The target is a haloacid dehalogenase superfamily protein (subfamily IA, variant 3) from Corynebacterium: MQKWEFKSVRGLIVDYVGVLDGTDEDRRRWRNLLAAAKSNGVATAVLSNDPGGPGAEHIRELEYRGIVDAVLLSGEIGAEKPAEAAFQAAADAIELPMRDCVMVDDSILNVRGAVEAGLVGVFYQQFDRAVVEITGLFGIEGEF

The starting design is a 77-residue minibinder: QQVESPDWVTDEVLERLDAFVEEVDEENPDLLLATGDLDLDVGGITQVYAAYDPAARIATFVLRNDDGERAVLTRRR

The predicted pose of the binder on its target:
């Protein structure tokens, strides 16, 4: 007998480099998708391996402007992907258990680390594919 | 941690998903992630999304029924 685990996905955690920092078109589509996620009650965060400090203001601005609920930078939280502690910090910031979260990342090692920590992983290669996975996981309707 | 199985995700549905997991591994063991439409034609399931991570050996499925209800489930190989 194989064991199926039913998931209550409620949090969307997204990498910055290689995911949110793409072309102008992809950045606009991400803005629309993140807004739709929030409208559907999905908590949102950015989790980036970044030293933090003044050089990361463009990433922190996503939280300040309300585009995501939280921004987590490895140098500021003291843990980095793929270590479980990094994913735990992001889940804590959006007040969810890790098992209720999805990690979207363009590094297969980070995706694997997230899955090992109990998150659902999405390996990001291009927006058109990722949007199908994300909207399916969270039950989000619409075109992005 | 345990989310209970919805009653519309029957044993027949789970058997079909198990078969898909076994078939994907044998047909394309190098497939890192597979997404797309699966036609299960079982118990009023109108949409299926599937992905398999061969490194973590975990399959993820999203199911939708005729009433628009959704279930997300994973299985380790």
């Amino acid at each position: 007998m194989q064991k199926w685990e039913f998931k209550s996905v409620r949090g969307l955690i997204v990498d910055y480099v290689g995911v949110l920092d793409g072309t102008d078109e992809d950045r606009r589509r991400w803005r629309n998708l993140l807004a739709a996620a929030k409208s559907n009650g999905v908590a949102t965060a950015v989790l980036s391996n970044d030293p933090g400090g003044p050089g990361a203001e463009h990433i922190r601005e996503l939280e300040y402007r309300g585009i995501v609920d939280a921004v987590l930078l490895s140098g500021e939280i003291g843990a980095e992907k793929p270590a479980e502690a990094a994913f735990q910090a992001a889940a804590d910031a959006i007040e969810l258990p890790m098992r209720d979260c999805v990690m979207v990342d363009d590094s297969i090692l980070n995706v694997r680390g997230a899955v090992e920590a109990g998150l659902v992983g999405v390996f990001y290669q291009q927006f058109d594919r990722a949007v199908v996975e994300i909207t399916g996981l969270f039950g989000i309707e619409g075109e992005f | 941690q345990q989310v209970e199985s919805p009653d519309w995700v029957t044993d027949e549905v789970l058997e079909r998903l198990d078969a898909f997991v076994e078939e994907v591994d044998e047909e394309n063991p190098d497939l890192l992630l597979a997404t797309g439409d699966l036609d299960l034609d079982v118990g009023g399931i109108t949409q299926v999304y599937a992905a398999y991570d061969p490194a973590a050996r975990i399959a993820t499925f999203v199911l939708r029924n005729d009433d628009g209800e959704r279930a997300v489930l994973t299985r380790r190989r």

The site combines a strand near the target's N terminus with neighboring helices. Binder strand 3 pairs with the backbone of target E5 and K7, while target W4 lies between binder helix 1 and the sheet, and target F6 meets the binder's N-terminal loop. On the helical side, the binder reaches target R112, V115 and the stretch from E133 to E141. All structures and binding effects here are computed rather than measured.

The first mutant, V72I with R75W, is predicted to grip the target more firmly than the starting design. In strand 3, I72 keeps its backbone hydrogen bond to target K7 and trades target V9 for L137, while W75 lies against target Q2 and W4, as the arginine did. Binder R76 also gains a backbone bond to target K3. Fuller hydrophobic packing and longer strand pairing may both help, and both mutations are kept.

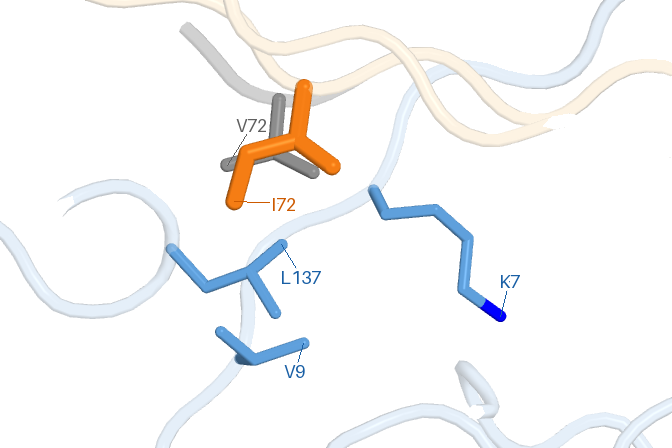
V72I beside target K7, V9 and L137, with the old side chain gray, the new one orange and target residues blue. Each close-up shows one of several predicted models, with close polar atoms joined by dashes; only those that persist from model to model count as bonds in the text.

Predicted affinity for the L73Y, W75A mutant falls sharply. Both strand positions still touch their target partners, including W4. Tyrosine may crowd that spot, or alanine may cover too little of it. Neither is kept.

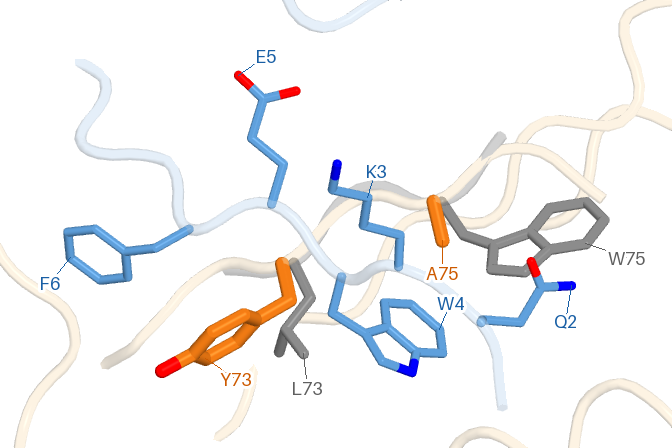
L73Y and W75A along target Q2 to F6.

L14S with R70H is modelled as strongly affinity-lowering and is dropped. In helix 1, serine all but loses target W4, while histidine in strand 3 gives up the arginine's hydrogen bonds to the backbone of target G136 and L137. The binder shifts on the target, plausibly because two separate anchors weaken together.

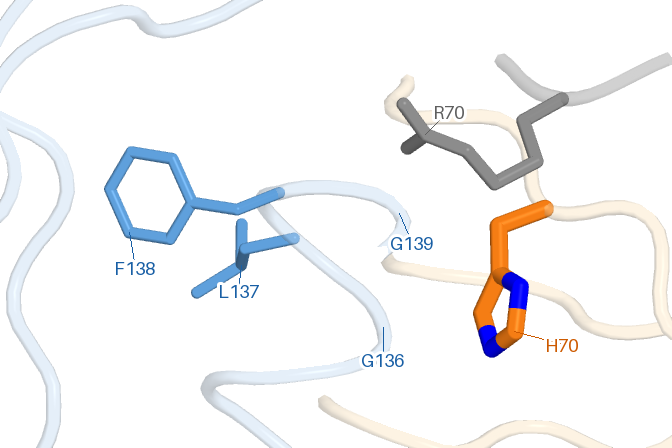
R70H beside target G136 to G139.

E4D with T74E yields a weaker predicted grip than the best design so far. Binder loop position 4 only grazes target F6 either way. In strand 3, E74 gains a salt bridge to target K7 but sits near target E5, where repulsion may outweigh the gain.

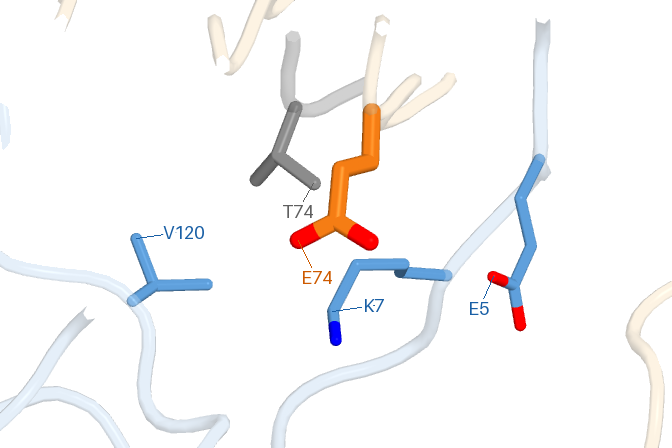
T74E with target E5, K7 and V120.

Computed affinity goes down for A56S with R70V. Binder loop residue 56 moves from target R112 to E116, and V70 scarcely reaches target G136. The arginine's bonds to the target backbone are again lost, suggesting that this helix end favors a long hydrogen-bond donor.

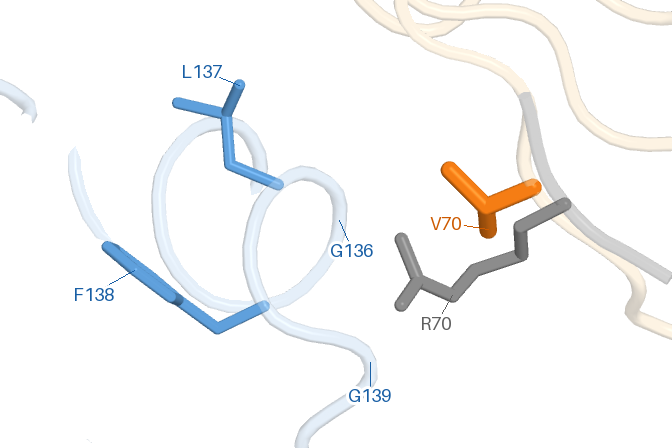
R70V beside target G136 to G139.

The Q1K, D18A, L33V, R76V mutant is predicted to be affinity-lowering. Hydrogen bonds disappear between binder residue 1 and target R99, residue 18 and target W4, and residue 76 and target K3. Any of these could matter, whereas binder position 33 has no consistent partner before or after.

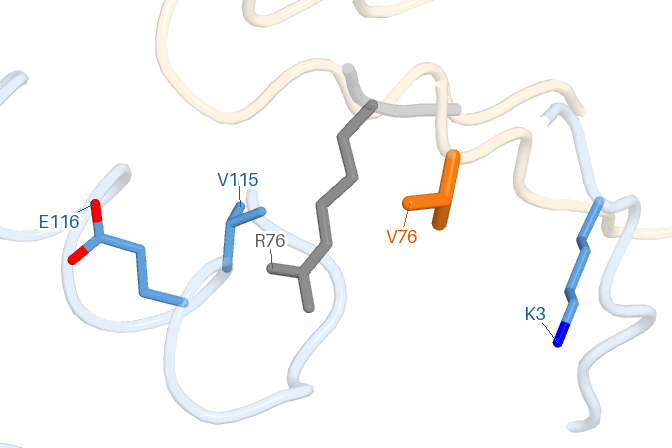
R76V with target K3, V115 and E116.

Q1S, D18E, D53F and P54I together yield a binder expected to hold about as firmly as the best design so far, which stays unchanged. The backbone of S1 bonds to target D100 instead of R99, E18 loses target W4, and F53 gives up the salt bridge to target R112. Neither F53 nor I54 settles against the target, and the contacts do not explain why the losses cost so little.

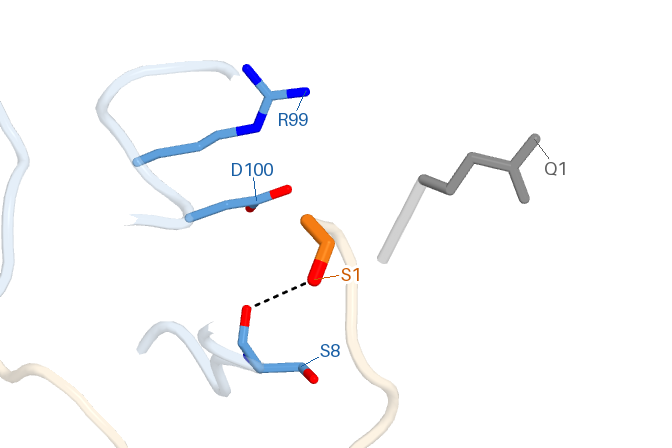
Q1S near target S8, R99 and D100, with the old binder laid onto the new pose.

Predicted affinity for S5R goes up, and the mutation is carried forward. This loop residue rests on target F6 before and after. Arginine may cover the ring better with its long chain and cationic tip, although no new contact shows this.

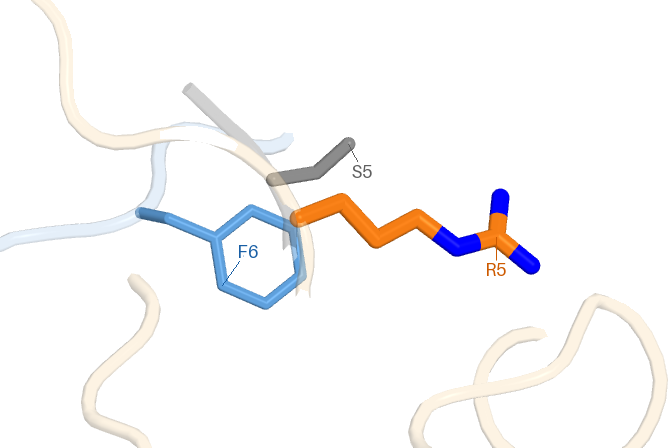
S5R beside target F6.

L17I with I72F is computed to be strongly affinity-lowering. F72 adds target V9 and V120 to its partners, but I17 in helix 1 nearly loses target W4, and binder R70 loses its bond to target L137. Beta branching may suit the helix poorly, or the ring may be too bulky for the strand position.

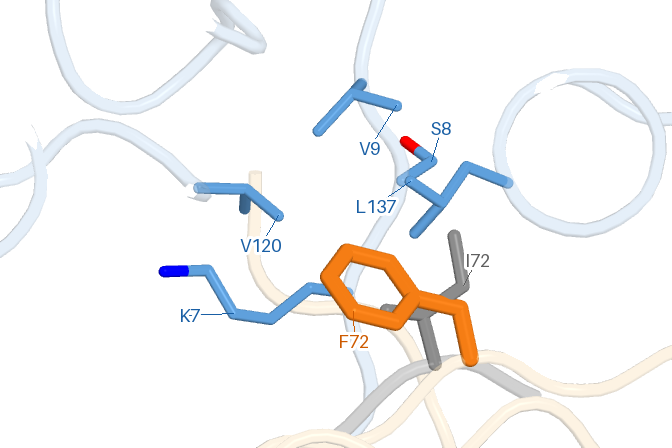
I72F among target K7, S8, V9, V120 and L137.

L14V with A55S gives a far weaker predicted grip than the best design so far. V14 still touches target W4, and loop residue S55 gains a hydrogen bond to target R112, so the contacts offer no clear cause. Both mutants that shorten L14 fare badly, hinting that leucine's reach matters, though neither isolates it.

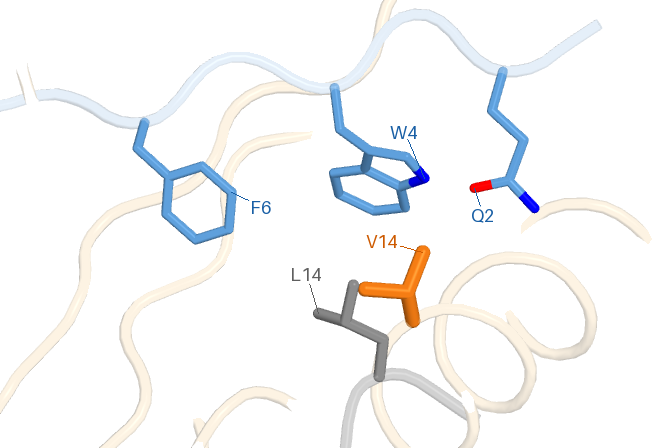
L14V with target Q2, W4 and F6.

Modelled affinity for D53F alone stays about the same, and it is not adopted. This strand 1 residue exchanges a salt bridge with target R112 for hydrophobic contact with target V111 and V115, apparently an even trade.

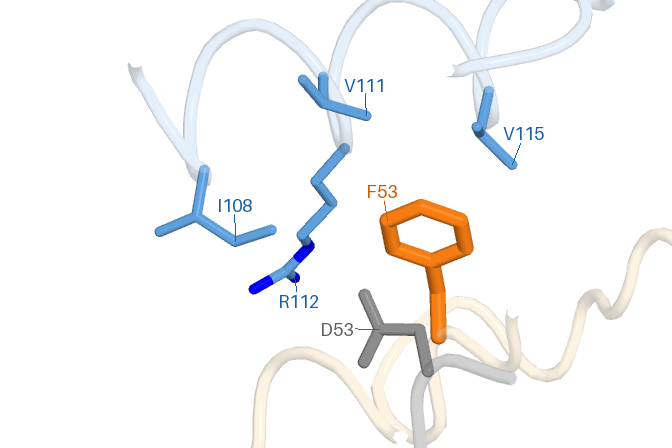
D53F beside target I108, V111, R112 and V115.

E4S comes out as affinity-lowering in the prediction. Both side chains merely brush target F6, so direct contacts leave this unexplained, although the earlier mutant containing E4D also lost ground.

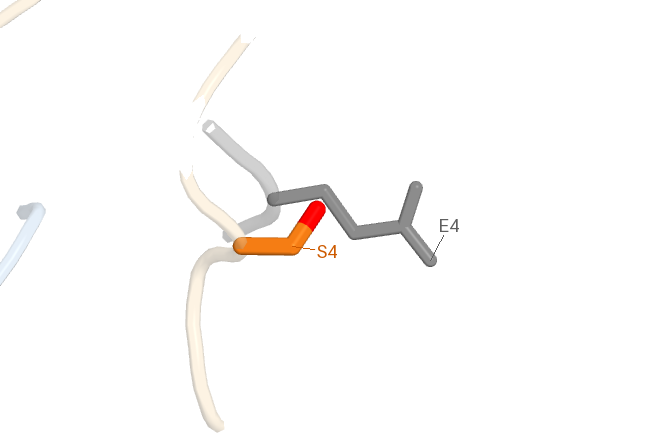
E4S, with no target residue close enough to draw.

Q1S alone is predicted to grip about as firmly as the best design so far and is set aside. Where glutamine now only skims target R99, serine hydrogen-bonds to both R99 and D100. Such bonds at a chain end may do little more than replace bonds to water.

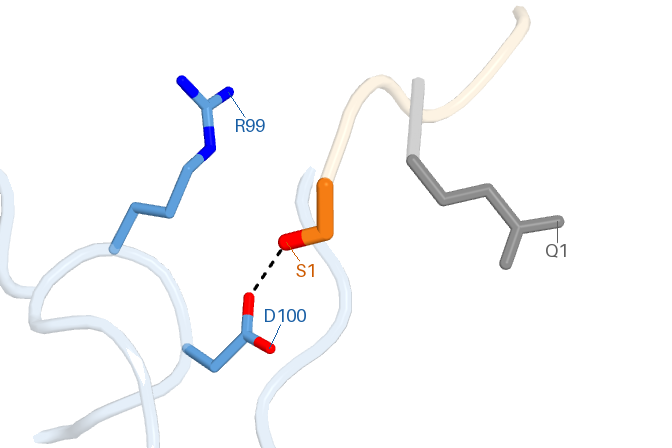
Q1S beside target R99 and D100.

Computed affinity for the T74D, R76E mutant drops steeply. Both strand 3 residues keep their backbone bonds, to target E5 and K3 respectively, and D74 adds a salt bridge to target K7. Elsewhere, binder Y49 loses its hydrogen bond to target E133. As with T74E, bridging to K7 brings no net gain, perhaps because extra negative charge is unwelcome beside target E5, though neither mutant isolates position 74.

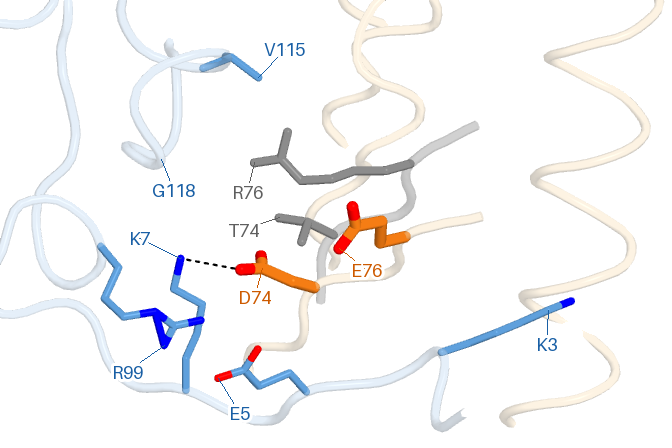
T74D and R76E with target K3, E5, K7, R99, V115 and G118.

The Q1S, D53F, A56S, L73A mutant is predicted to be affinity-enhancing, and all four mutations are kept. S1 bonds to target S8 and D100, F53 replaces a salt bridge with packing across target I108, V111, R112 and V115, and S56 hydrogen-bonds to target E116. A73 still touches target W4 and F6, while binder V3 gains a backbone bond to F6. Since Q1S and D53F were each neutral alone, the gain may come from the other mutations or from the combination. Perhaps alanine lets the target's rings settle closer.

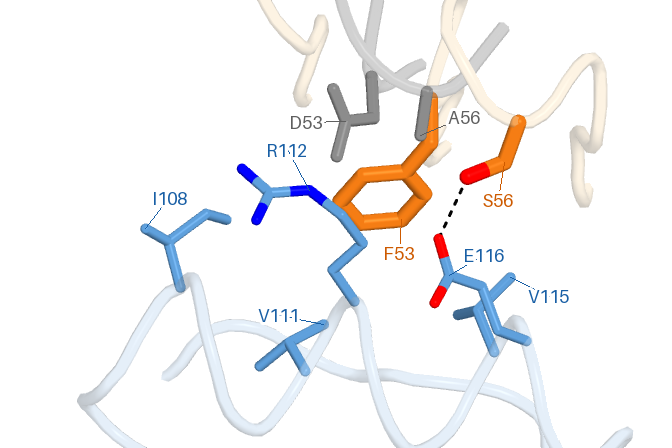
D53F and A56S beside target I108, V111, R112, V115 and E116.

D18E with F61Y yields a binder expected to grip more firmly than the best design so far, and both are kept. In helix 1, E18 retains the aspartate's hydrogen bond and packing with target W4, and Y61 in strand 2 lies against that same tryptophan, as the phenylalanine did. The new contacts are elsewhere, with binder L33 meeting target I108 and F123, and binder V48 meeting target V132. A small adjustment around W4 may seat the binder better, but neither mutation can take the credit alone.

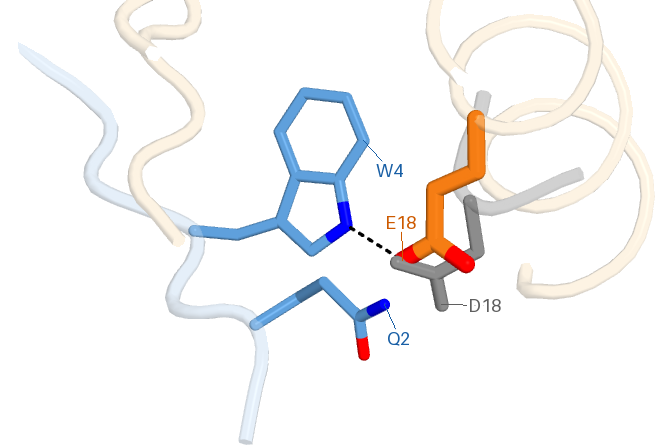
D18E beside target Q2 and W4.

This last mutant is the best design overall, and it is predicted to bind far better than the start, with a confidently modelled interface. It carries Q1S, S5R, D18E, D53F, A56S, F61Y, V72I, L73A and R75W.

Its sequence is: SQVERPDWVTDEVLERLEAFVEEVDEENPDLLLATGDLDLDVGGITQVYAAYFPASRIATYVLRNDDGERAIATWRR

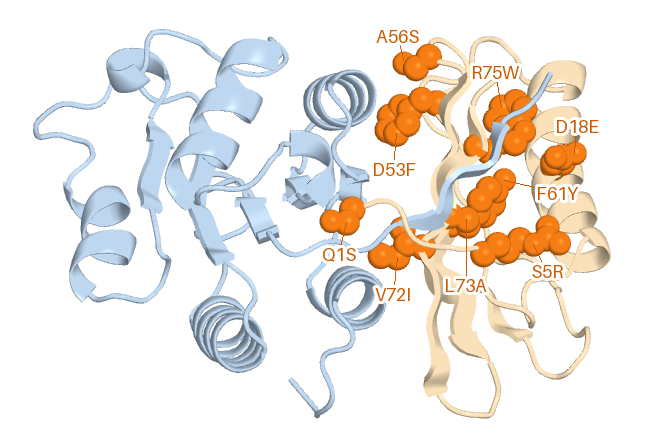
The whole final complex, with the target pale blue, the binder pale orange and the side chains that differ from the start as orange spheres.

The predictions favor a binder that pairs a strand with the target's own and encloses the two aromatic rings there. Binder positions 72, 74 and 76 supply backbone bonds to target K7, E5 and K3, with isoleucine, threonine and arginine in the best design. Around target W4, the favored set is leucines at 14 and 17, a hydrogen-bonding carboxylate at 18, aromatics at 61 and 75, and a small residue at 73. Target F6 is covered by the binder's N-terminal loop, where single mutations support arginine at 5 and glutamate at 4 over serine.

On the helical side, the predictions favor arginine at 70 near target G136 to G139, and they accommodate phenylalanine at 53 against target V111 and V115, with serine at 56 bonding to target E116. They argue against shortening 14 or 70, beta branching at 17, bulky rings at 72 or 73, and acids at 74, although each of these warnings rests on mutants with more than one change. A new salt bridge or hydrogen bond is not enough to ensure a predicted gain on this target, so the packing around W4 and F6 and the strand pairing are the features to preserve first.